Target, an alpha-isopropylmalate synthase regulatory domain-containing protein from Nocardia: MATGAASTDITLTVDGATTITEHRDVGPVEALTRALAAAGLPVRVLGLTQHSIGTGSDSSAITYLEYRMGERSGWSCGRADSVLGASLAAVIRAASSR

Starting minibinder, 87 residues: SEKLIEKIIDKVIDEIIDLLADIAELSPELKRILLRVLAEALLREYLPGASDKKIEKLVKRIEKAYDKDPEKFEKRIEEAKKEKENQ

Modelled complex:
């Protein structure tokens, strides 16, 4: 994938604050985008960039998602306790931002 | 053990509610489809060695919890939306 190439992907993920070891399995993000497309919200993921934010007693993650939805393209941001959760949130926000 | 599984299910449900709260408006049918997809993704993350059959059973438990009292889930989603508006 020409995707945000950053790691975990393949294809994707990466880092600013972190990773290189790409979080490799993008299967769950793809499953979510397929479900959204079937429901009339076709979000195409162009790339993902992920960061860890560690502080206090818990750490968290942020995903910045580059996306295309019809003729609209841009990027969204999701935050959660895990990298997967942050990525799922970013996809959902892309589908919901209109 | 079953106590660990119950904690994982509770955490997955909490995360699904928080994710669905980011969407301004969803039909109940779409919420139910997303709940299934999100549950599977999150359960596989928390239980990476679990078989597909075990994951399917746990997803069904979450689906049944929603179907038994959908208004409870909708209320929790709305509460999460209000908390996000205060930030």
């Amino acid at each position: 994938m020409a995707t945000g190439a950053a790691s975990t992907d393949i294809t994707l993920t990466v880092d600013g604050a972190t990773t290189i070891t790409e979080h490799r399995d993008v299967g769950p993000v793809e499953a979510l985008t397929r479900a959204l497309a079937a429901a009339g919200l076709p979000v195409r993921v162009l790339g993902l960039t992920q960061h860890s934010i560690g502080t206090g007693s818990d750490s968290s993650a942020i995903t910045y998602l580059e996306y295309r939805m019809g003729e609209r393209s841009g990027w969204s941001c999701g935050r959660a306790d895990s990298v997967l959760g942050a990525s799922l949130a970013a996809v959902i926000r892309a589908a919901s931002s209109r | 053990s079953e106590k660990l599984i119950e904690k994982i299910i509770d955490k997955v449900i909490d995360e699904i509610i928080d994710l669905l709260a980011d969407i301004a408006e969803l039909s109940p049918e779409l919420k139910r489809i997303l709940l299934r997809v999100l549950a599977e993704a999150l359960l596989r993350e928390y239980l990476p060695g679990a078989s597909d059959k075990k994951i399917e059973k746990l997803v069904k438990r979450i689906e049944k919890a929603y179907d038994k009292d959908p208004e409870k889930f909708e209320k929790r989603i709305e509460e999460a939306k209000k908390e996000k508006e205060n930030q």

The site is a largely hydrophobic surface formed by two target helices. Binder helix 1 lays Leu19, Asp22 and Ile23 along the target stretch from Leu88 to Ser96, and its Lys11 forms a salt bridge with target Asp81. Binder helix 2 covers the target stretch from Pro28 to Ala39 and reaches across to target Leu84, Leu88 and Ile92. All structures and binding outcomes here are computed predictions, not measurements.

## Mutant 1

Problem: What does Lys68Glu, a charge reversal in binder helix 3, do to the starting design?

Solution: The predicted effect is neutral. Neither side chain keeps in contact with the target. Binder Lys11 loses its salt bridge to target Asp81, which suggests that this bridge contributes little. The starting design stays.

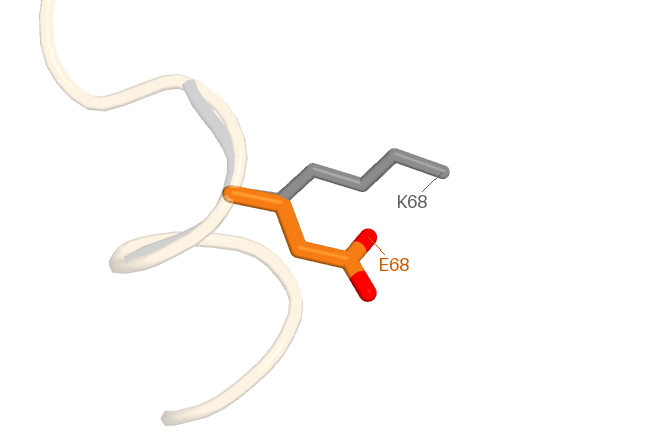
Lys68Glu, with the old binder overlaid on the new pose, the old side chain gray and the new orange; target residues, otherwise blue, are too distant to appear. Here and below, any dashes link polar atoms that lie close in one sampled model; a bond that most other predictions lack is treated as absent in the text.

## Mutant 2

Problem: How does Lys81Ala, in binder helix 4, compare with the start?

Solution: It outperforms the start in silico by a wide margin and is carried forward. Position 81 has no lasting target contact before or after, although binder Leu34 now reaches target Ala35. The effect may be indirect; the contacts do not explain its size.

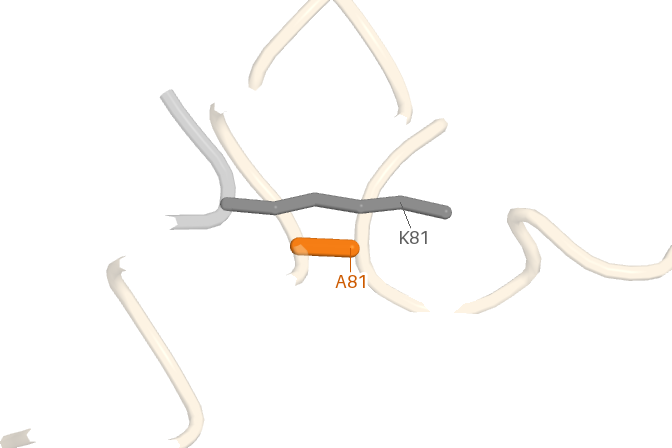
Lys81Ala, with no target residue near enough to draw.

## Mutant 3

Problem: What happens when Tyr46Lys is added in binder helix 2?

Solution: The modelled interaction gets stronger, and Lys46 is kept. Neither residue engages the target steadily, but the neighbouring binder Glu45 gains a hydrogen bond to target Ser82. Lysine may help by changing how that neighbour sits.

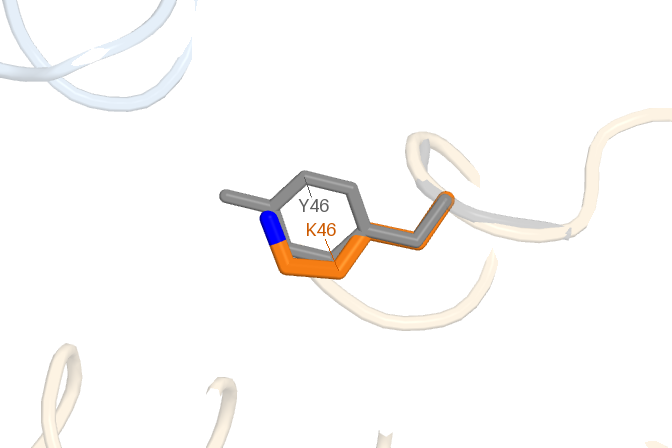
Tyr46Lys, with the old binder overlaid on the new pose and no target residue in range.

## Mutant 4

Problem: What is the joint effect of Leu26Tyr in a binder loop and Ile33Ala and Ala41Glu in helix 2?

Solution: The mutant is a far poorer predicted binder and is dropped. It cannot be placed reliably on the target, so only the old contacts offer clues. Binder Leu26 grazes target Leu41, binder Ile33 has no regular target partner, and binder Ala41 lies just within reach of target Pro28, Leu84 and Leu88. A charged glutamate could be costly in that nonpolar setting, but any of the substitutions may contribute.

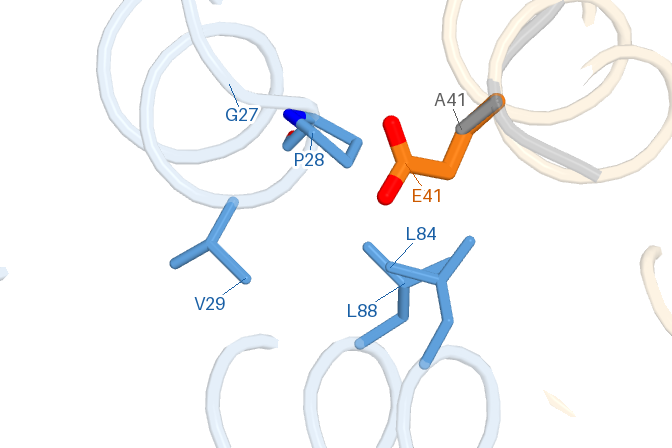
Ala41Glu, overlaid on the earlier pose, near target Pro28, Leu84 and Leu88.

## Mutant 5

Problem: Does shortening an acidic side chain in binder helix 2, through Glu45Asp, matter?

Solution: Predicted binding is about the same. Aspartate keeps both the hydrogen bond to target Ser82 and the contact with target Leu84, so either length appears to serve. Binder Ile23 loses touch with target Ala95 at no evident cost. The best design so far retains Glu45.

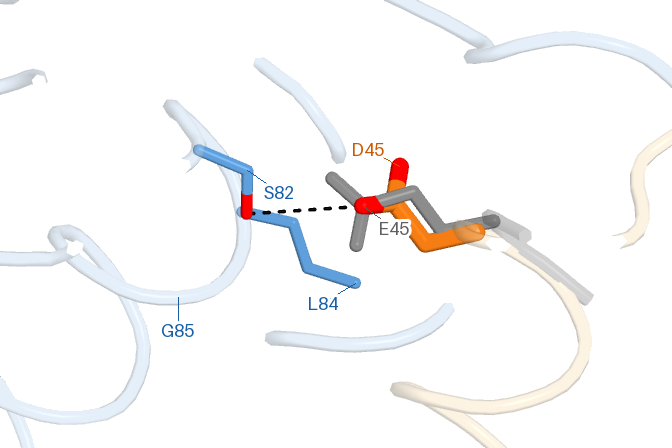
Glu45Asp beside target Ser82, Leu84 and Gly85.

## Mutant 6

Problem: How does the design respond to Leu38Tyr in binder helix 2?

Solution: The predicted effect is strongly negative, so leucine stays. Binder Leu38 rests against target Leu32 and Ile92, spanning the two helices of the site, whereas the tyrosine mutant has no dependable bound arrangement. A larger ring with a polar hydroxyl probably fits badly in this hydrophobic seam.

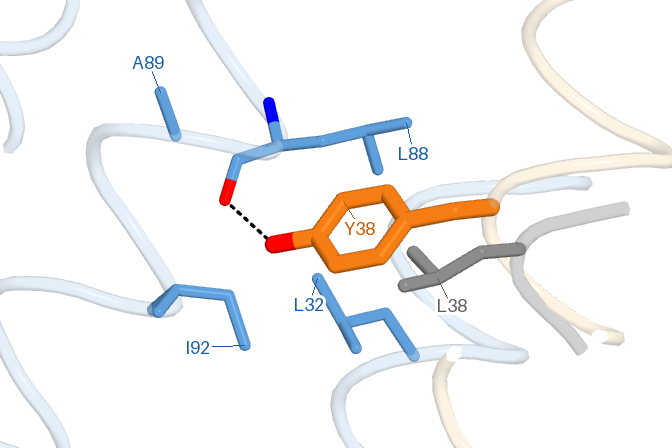
Leu38Tyr among target Leu32, Leu88, Ala89 and Ile92.

## Mutant 7

Problem: What follows from Asp22Tyr in binder helix 1?

Solution: The modelled interaction is essentially unchanged, and the substitution is not adopted here. Both residues lie against target Arg93. An aromatic ring can rest along an arginine side chain, which may offset the loss of a complementary charge.

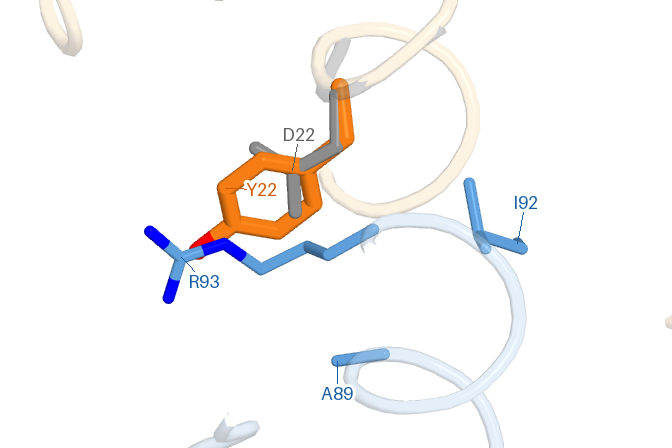
Asp22Tyr near target Ala89, Ile92 and Arg93.

## Mutant 8

Problem: What if Asp22Tyr and Ile23Leu in binder helix 1 are combined with Glu45Asp in helix 2?

Solution: The combination is a better predicted binder and becomes the best design so far. Binder Tyr22 now meets target Ile92 and Arg98 as well as Arg93. Binder Leu23 keeps target Ile92 and Ser96 but gives up Ala95, and binder Asp45 preserves the glutamate's contacts. Since the substitutions at 22 and 45 are each neutral alone, the differently branched leucine may let the tyrosine settle more fully. Ile23Leu is not tested alone, however, so the credit belongs to the set.

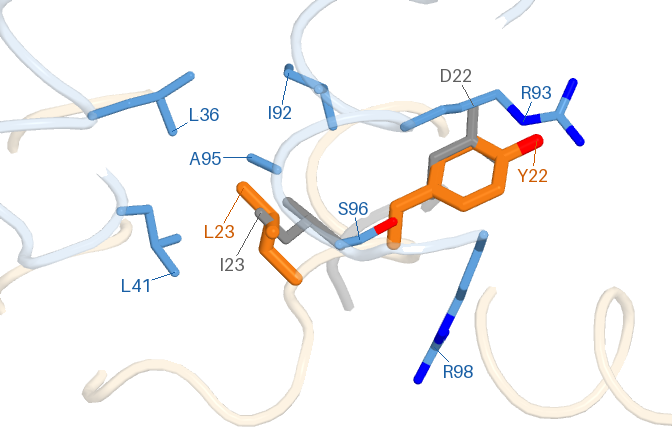
Ile23Leu and Asp22Tyr with target residues including Ile92, Arg93, Ser96 and Arg98.

## Mutant 9

Problem: Leu19Ile swaps one isomer for another in binder helix 1. What is the result?

Solution: The modelled interaction gets much weaker, and Leu19 is retained. Both isomers touch target Ala89 and Ile92, but the surrounding packing changes. Binder Leu38 trades target Ile92 for Leu88, binder Leu26 loses target Leu41, and binder Leu23 picks up target Leu41 and Ala95. Isoleucine branches closer to the backbone, which may disturb how the helix seats.

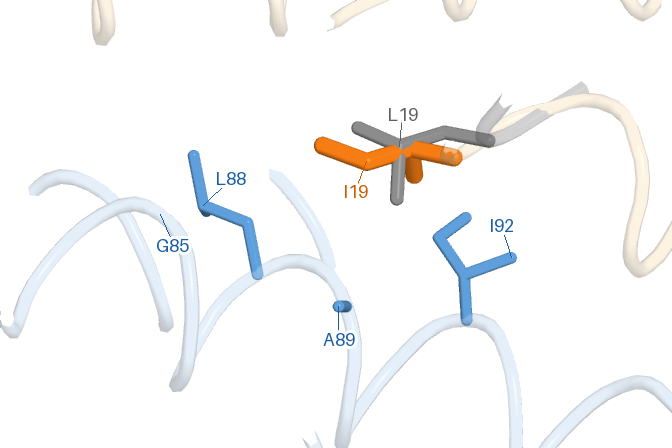
Leu19Ile facing target Gly85, Leu88, Ala89 and Ile92.

## Mutant 10

Problem: How do Leu19Met and Leu23Trp in binder helix 1 fare together with Asp45Glu in helix 2?

Solution: The mutant underperforms badly in silico and is set aside. The binder shifts, and its Met19 touches target Gly85, Leu88 and Ala89 but no longer Ile92. Binder Trp23 and Glu45 hold none of their predecessors' contacts. Glutamate serves well at 45 in earlier designs, so the helix 1 substitutions are likelier causes, though their effects cannot be separated.

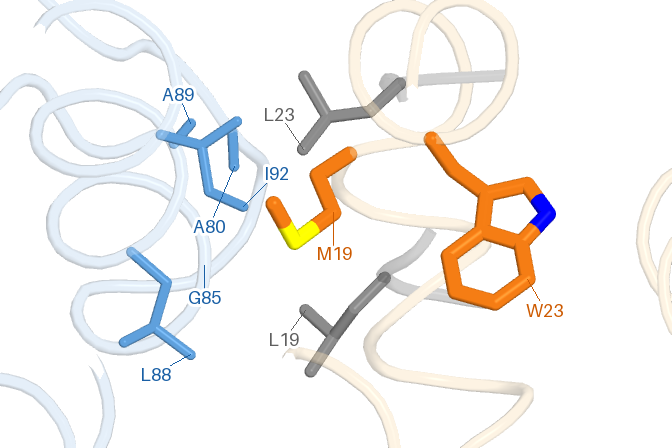
Leu19Met and Leu23Trp, with the old binder overlaid on the new pose, near target Gly85, Leu88, Ala89 and Ile92.

## Mutant 11

Problem: What comes of removing a charge from a binder loop with Glu25Thr?

Solution: The mutant performs about equally in silico, and Glu25 stays. Neither residue has a persistent partner on the target, so this charge appears to matter little.

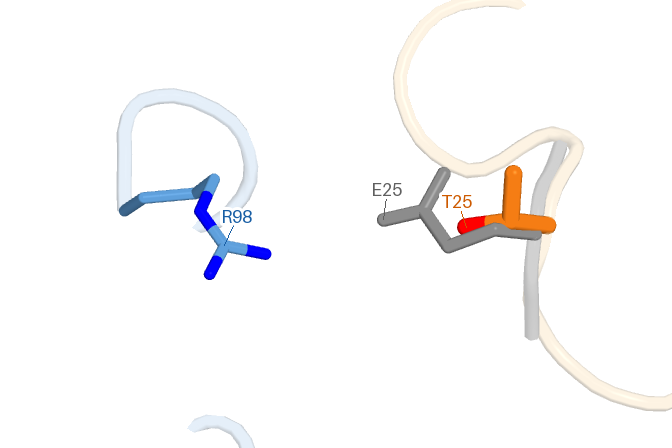
Glu25Thr with target Arg98.

## Mutant 12

Problem: What does Leu19Phe, an aromatic substitution in binder helix 1, do?

Solution: It gives a much poorer predicted binder and is not kept. The binder adopts a different pose, in which Phe19 retains target Ala89 but meets Gly85 in place of Ile92. Taken with the isoleucine and methionine mutants, this suggests that position 19 needs leucine's shape as well as its hydrophobicity.

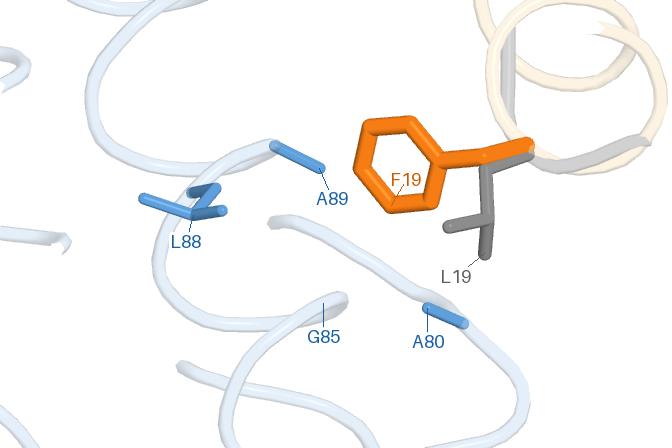
Leu19Phe, with the old binder overlaid on the new pose, beside target Ala80, Gly85, Leu88 and Ala89.

## Mutant 13

Problem: Does Asp52Gln, in binder helix 3, make a difference?

Solution: The predicted effect is negligible, so Asp52 remains. Neither the acid nor the neutral amide stays in touch with the target, consistent with a position outside the interface.

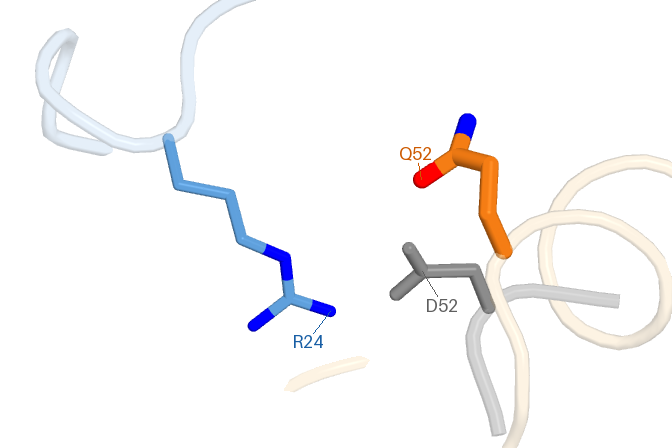
Asp52Gln with target Arg24.

## Mutant 14

Problem: How does a longer side chain in binder helix 2, Ala41Met, affect the design?

Solution: The modelled interaction gets weaker, and alanine is kept. Where binder Ala41 only brushes the surface, Met41 presses against target Pro28, Ala31, Leu32 and Leu88. Meanwhile binder Val37, a helical turn away, loses target Ala31 and Leu32. Methionine seems to win its contacts by displacing a well-placed neighbour.

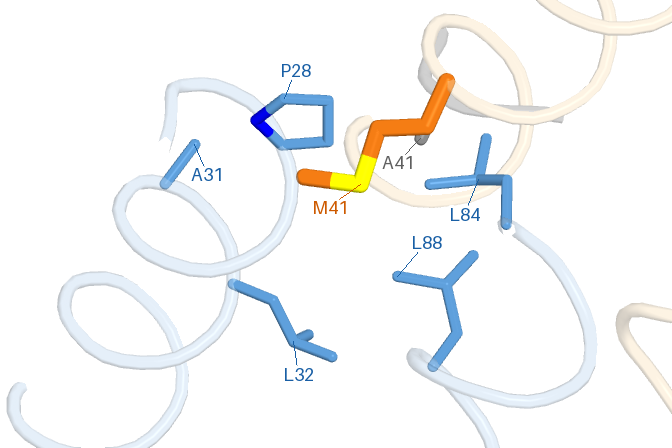
Ala41Met among target Pro28, Ala31, Leu32, Leu84 and Leu88.

## Mutant 15

Problem: What results from Tyr22Glu and Leu23Asp in binder helix 1, plus Tyr66Phe in helix 3?

Solution: The mutant underperforms in silico and is not carried forward. Binder Glu22 forms a salt bridge with target Arg93 and touches target Ala89 and Ile92, but loses Arg98. Binder Asp23 keeps only target Ser96, and both it and binder Leu19 part from target Ile92. Position 66 stays out of contact. Lost hydrophobic packing plausibly outweighs the new salt bridge, although no substitution is isolated.

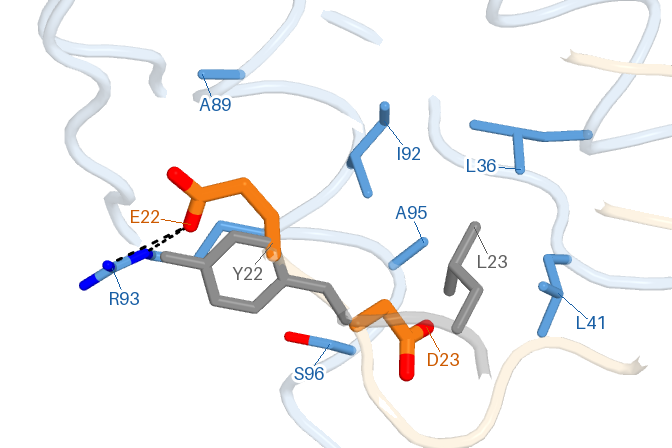
Tyr22Glu and Leu23Asp with target residues including Ala89, Ile92, Arg93 and Ser96.

## Mutant 16

Problem: What is the effect of Leu23Phe alone, in binder helix 1?

Solution: The predicted effect is large and negative, so Leu23 stays. Phenylalanine keeps target Ile92 and Ser96 and adds target Leu36, Leu41 and Ala95, while binder Leu34 loses target Ala35. The contacts alone do not explain so steep a fall. The ring may crowd the site, which would also fit the result for the mutant carrying Trp23.

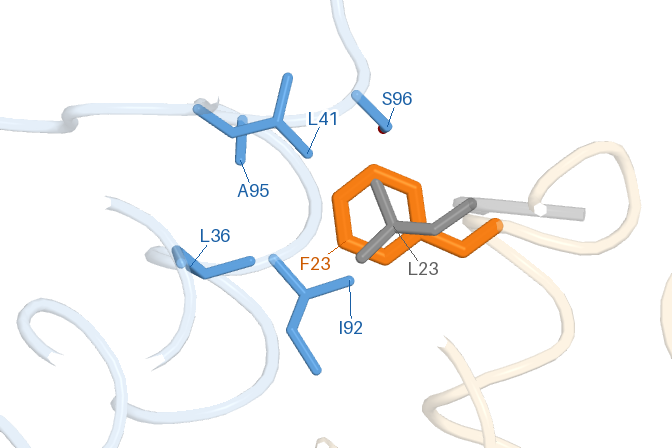
Leu23Phe among target Leu36, Leu41, Ile92, Ala95 and Ser96.

## Mutant 17

Problem: How does Leu30Trp, in binder helix 2, compare with the best design so far?

Solution: It is a comparable predicted binder and is not adopted. Tryptophan keeps the contact with target Ala39 and extends to target Ala38. This end of the site appears to have room for bulk without rewarding it.

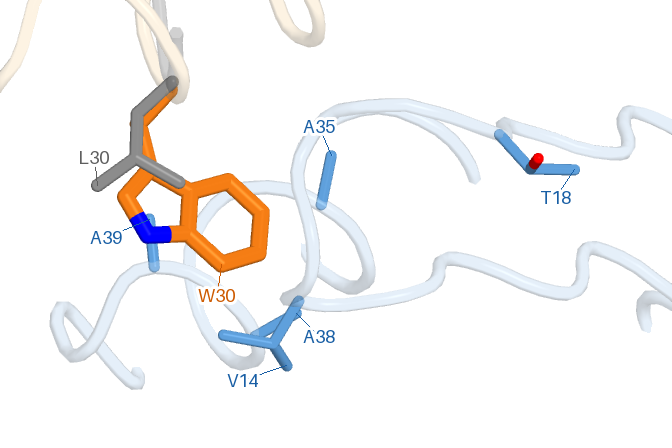
Leu30Trp near target residues including Ala35, Ala38 and Ala39.

## The resulting design

The overall best design is mutant 8: SEKLIEKIIDKVIDEIIDLLAYLAELSPELKRILLRVLAEALLRDKLPGASDKKIEKLVKRIEKAYDKDPEKFEKRIEEAAKEKENQ

It carries Asp22Tyr, Ile23Leu, Glu45Asp, Tyr46Lys and Lys81Ala. It is a far better predicted binder than the start, and its interface is modelled with confidence.

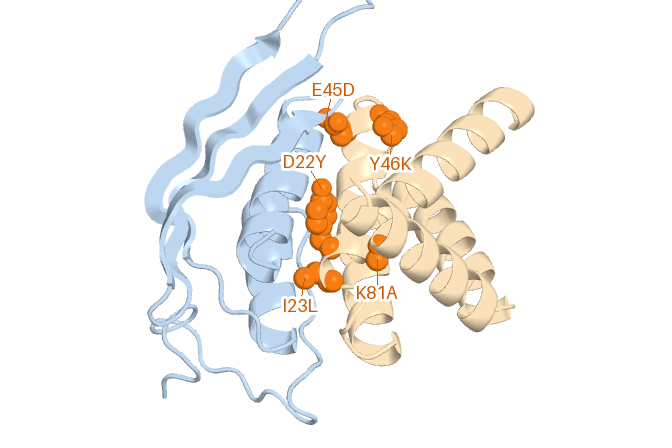
The final complex, with the target pale blue, the binder pale orange and side chains that differ from the start as orange spheres.

## What the target wants

The predictions favor closely fitted aliphatic side chains over target Leu32, Leu88, Ala89 and Ile92. Leucine is the preferred residue among those tried at binder positions 19 and 38. It also suits position 23, paired with a Tyr22 that lies against target Ile92, Arg93 and Arg98. Binder Leu34, Val37 and Leu42 complete the hydrophobic face, though they are never varied, and binder position 41 does best as a small alanine.

At the rim, either acidic residue at binder position 45 can hydrogen bond to target Ser82, and position 30 accepts leucine or tryptophan. The predictions also favor binder Lys46 and Ala81, apparently through indirect effects.

They disfavor isoleucine at binder position 19, aromatic rings at 19, 23 or 38, and extra bulk at 41. Acidic residues at 23 or 41 also look risky, on the evidence of combined substitutions only. In the core of this site, a side chain that preserves its neighbours' packing is expected to serve better than one that simply touches more of the target.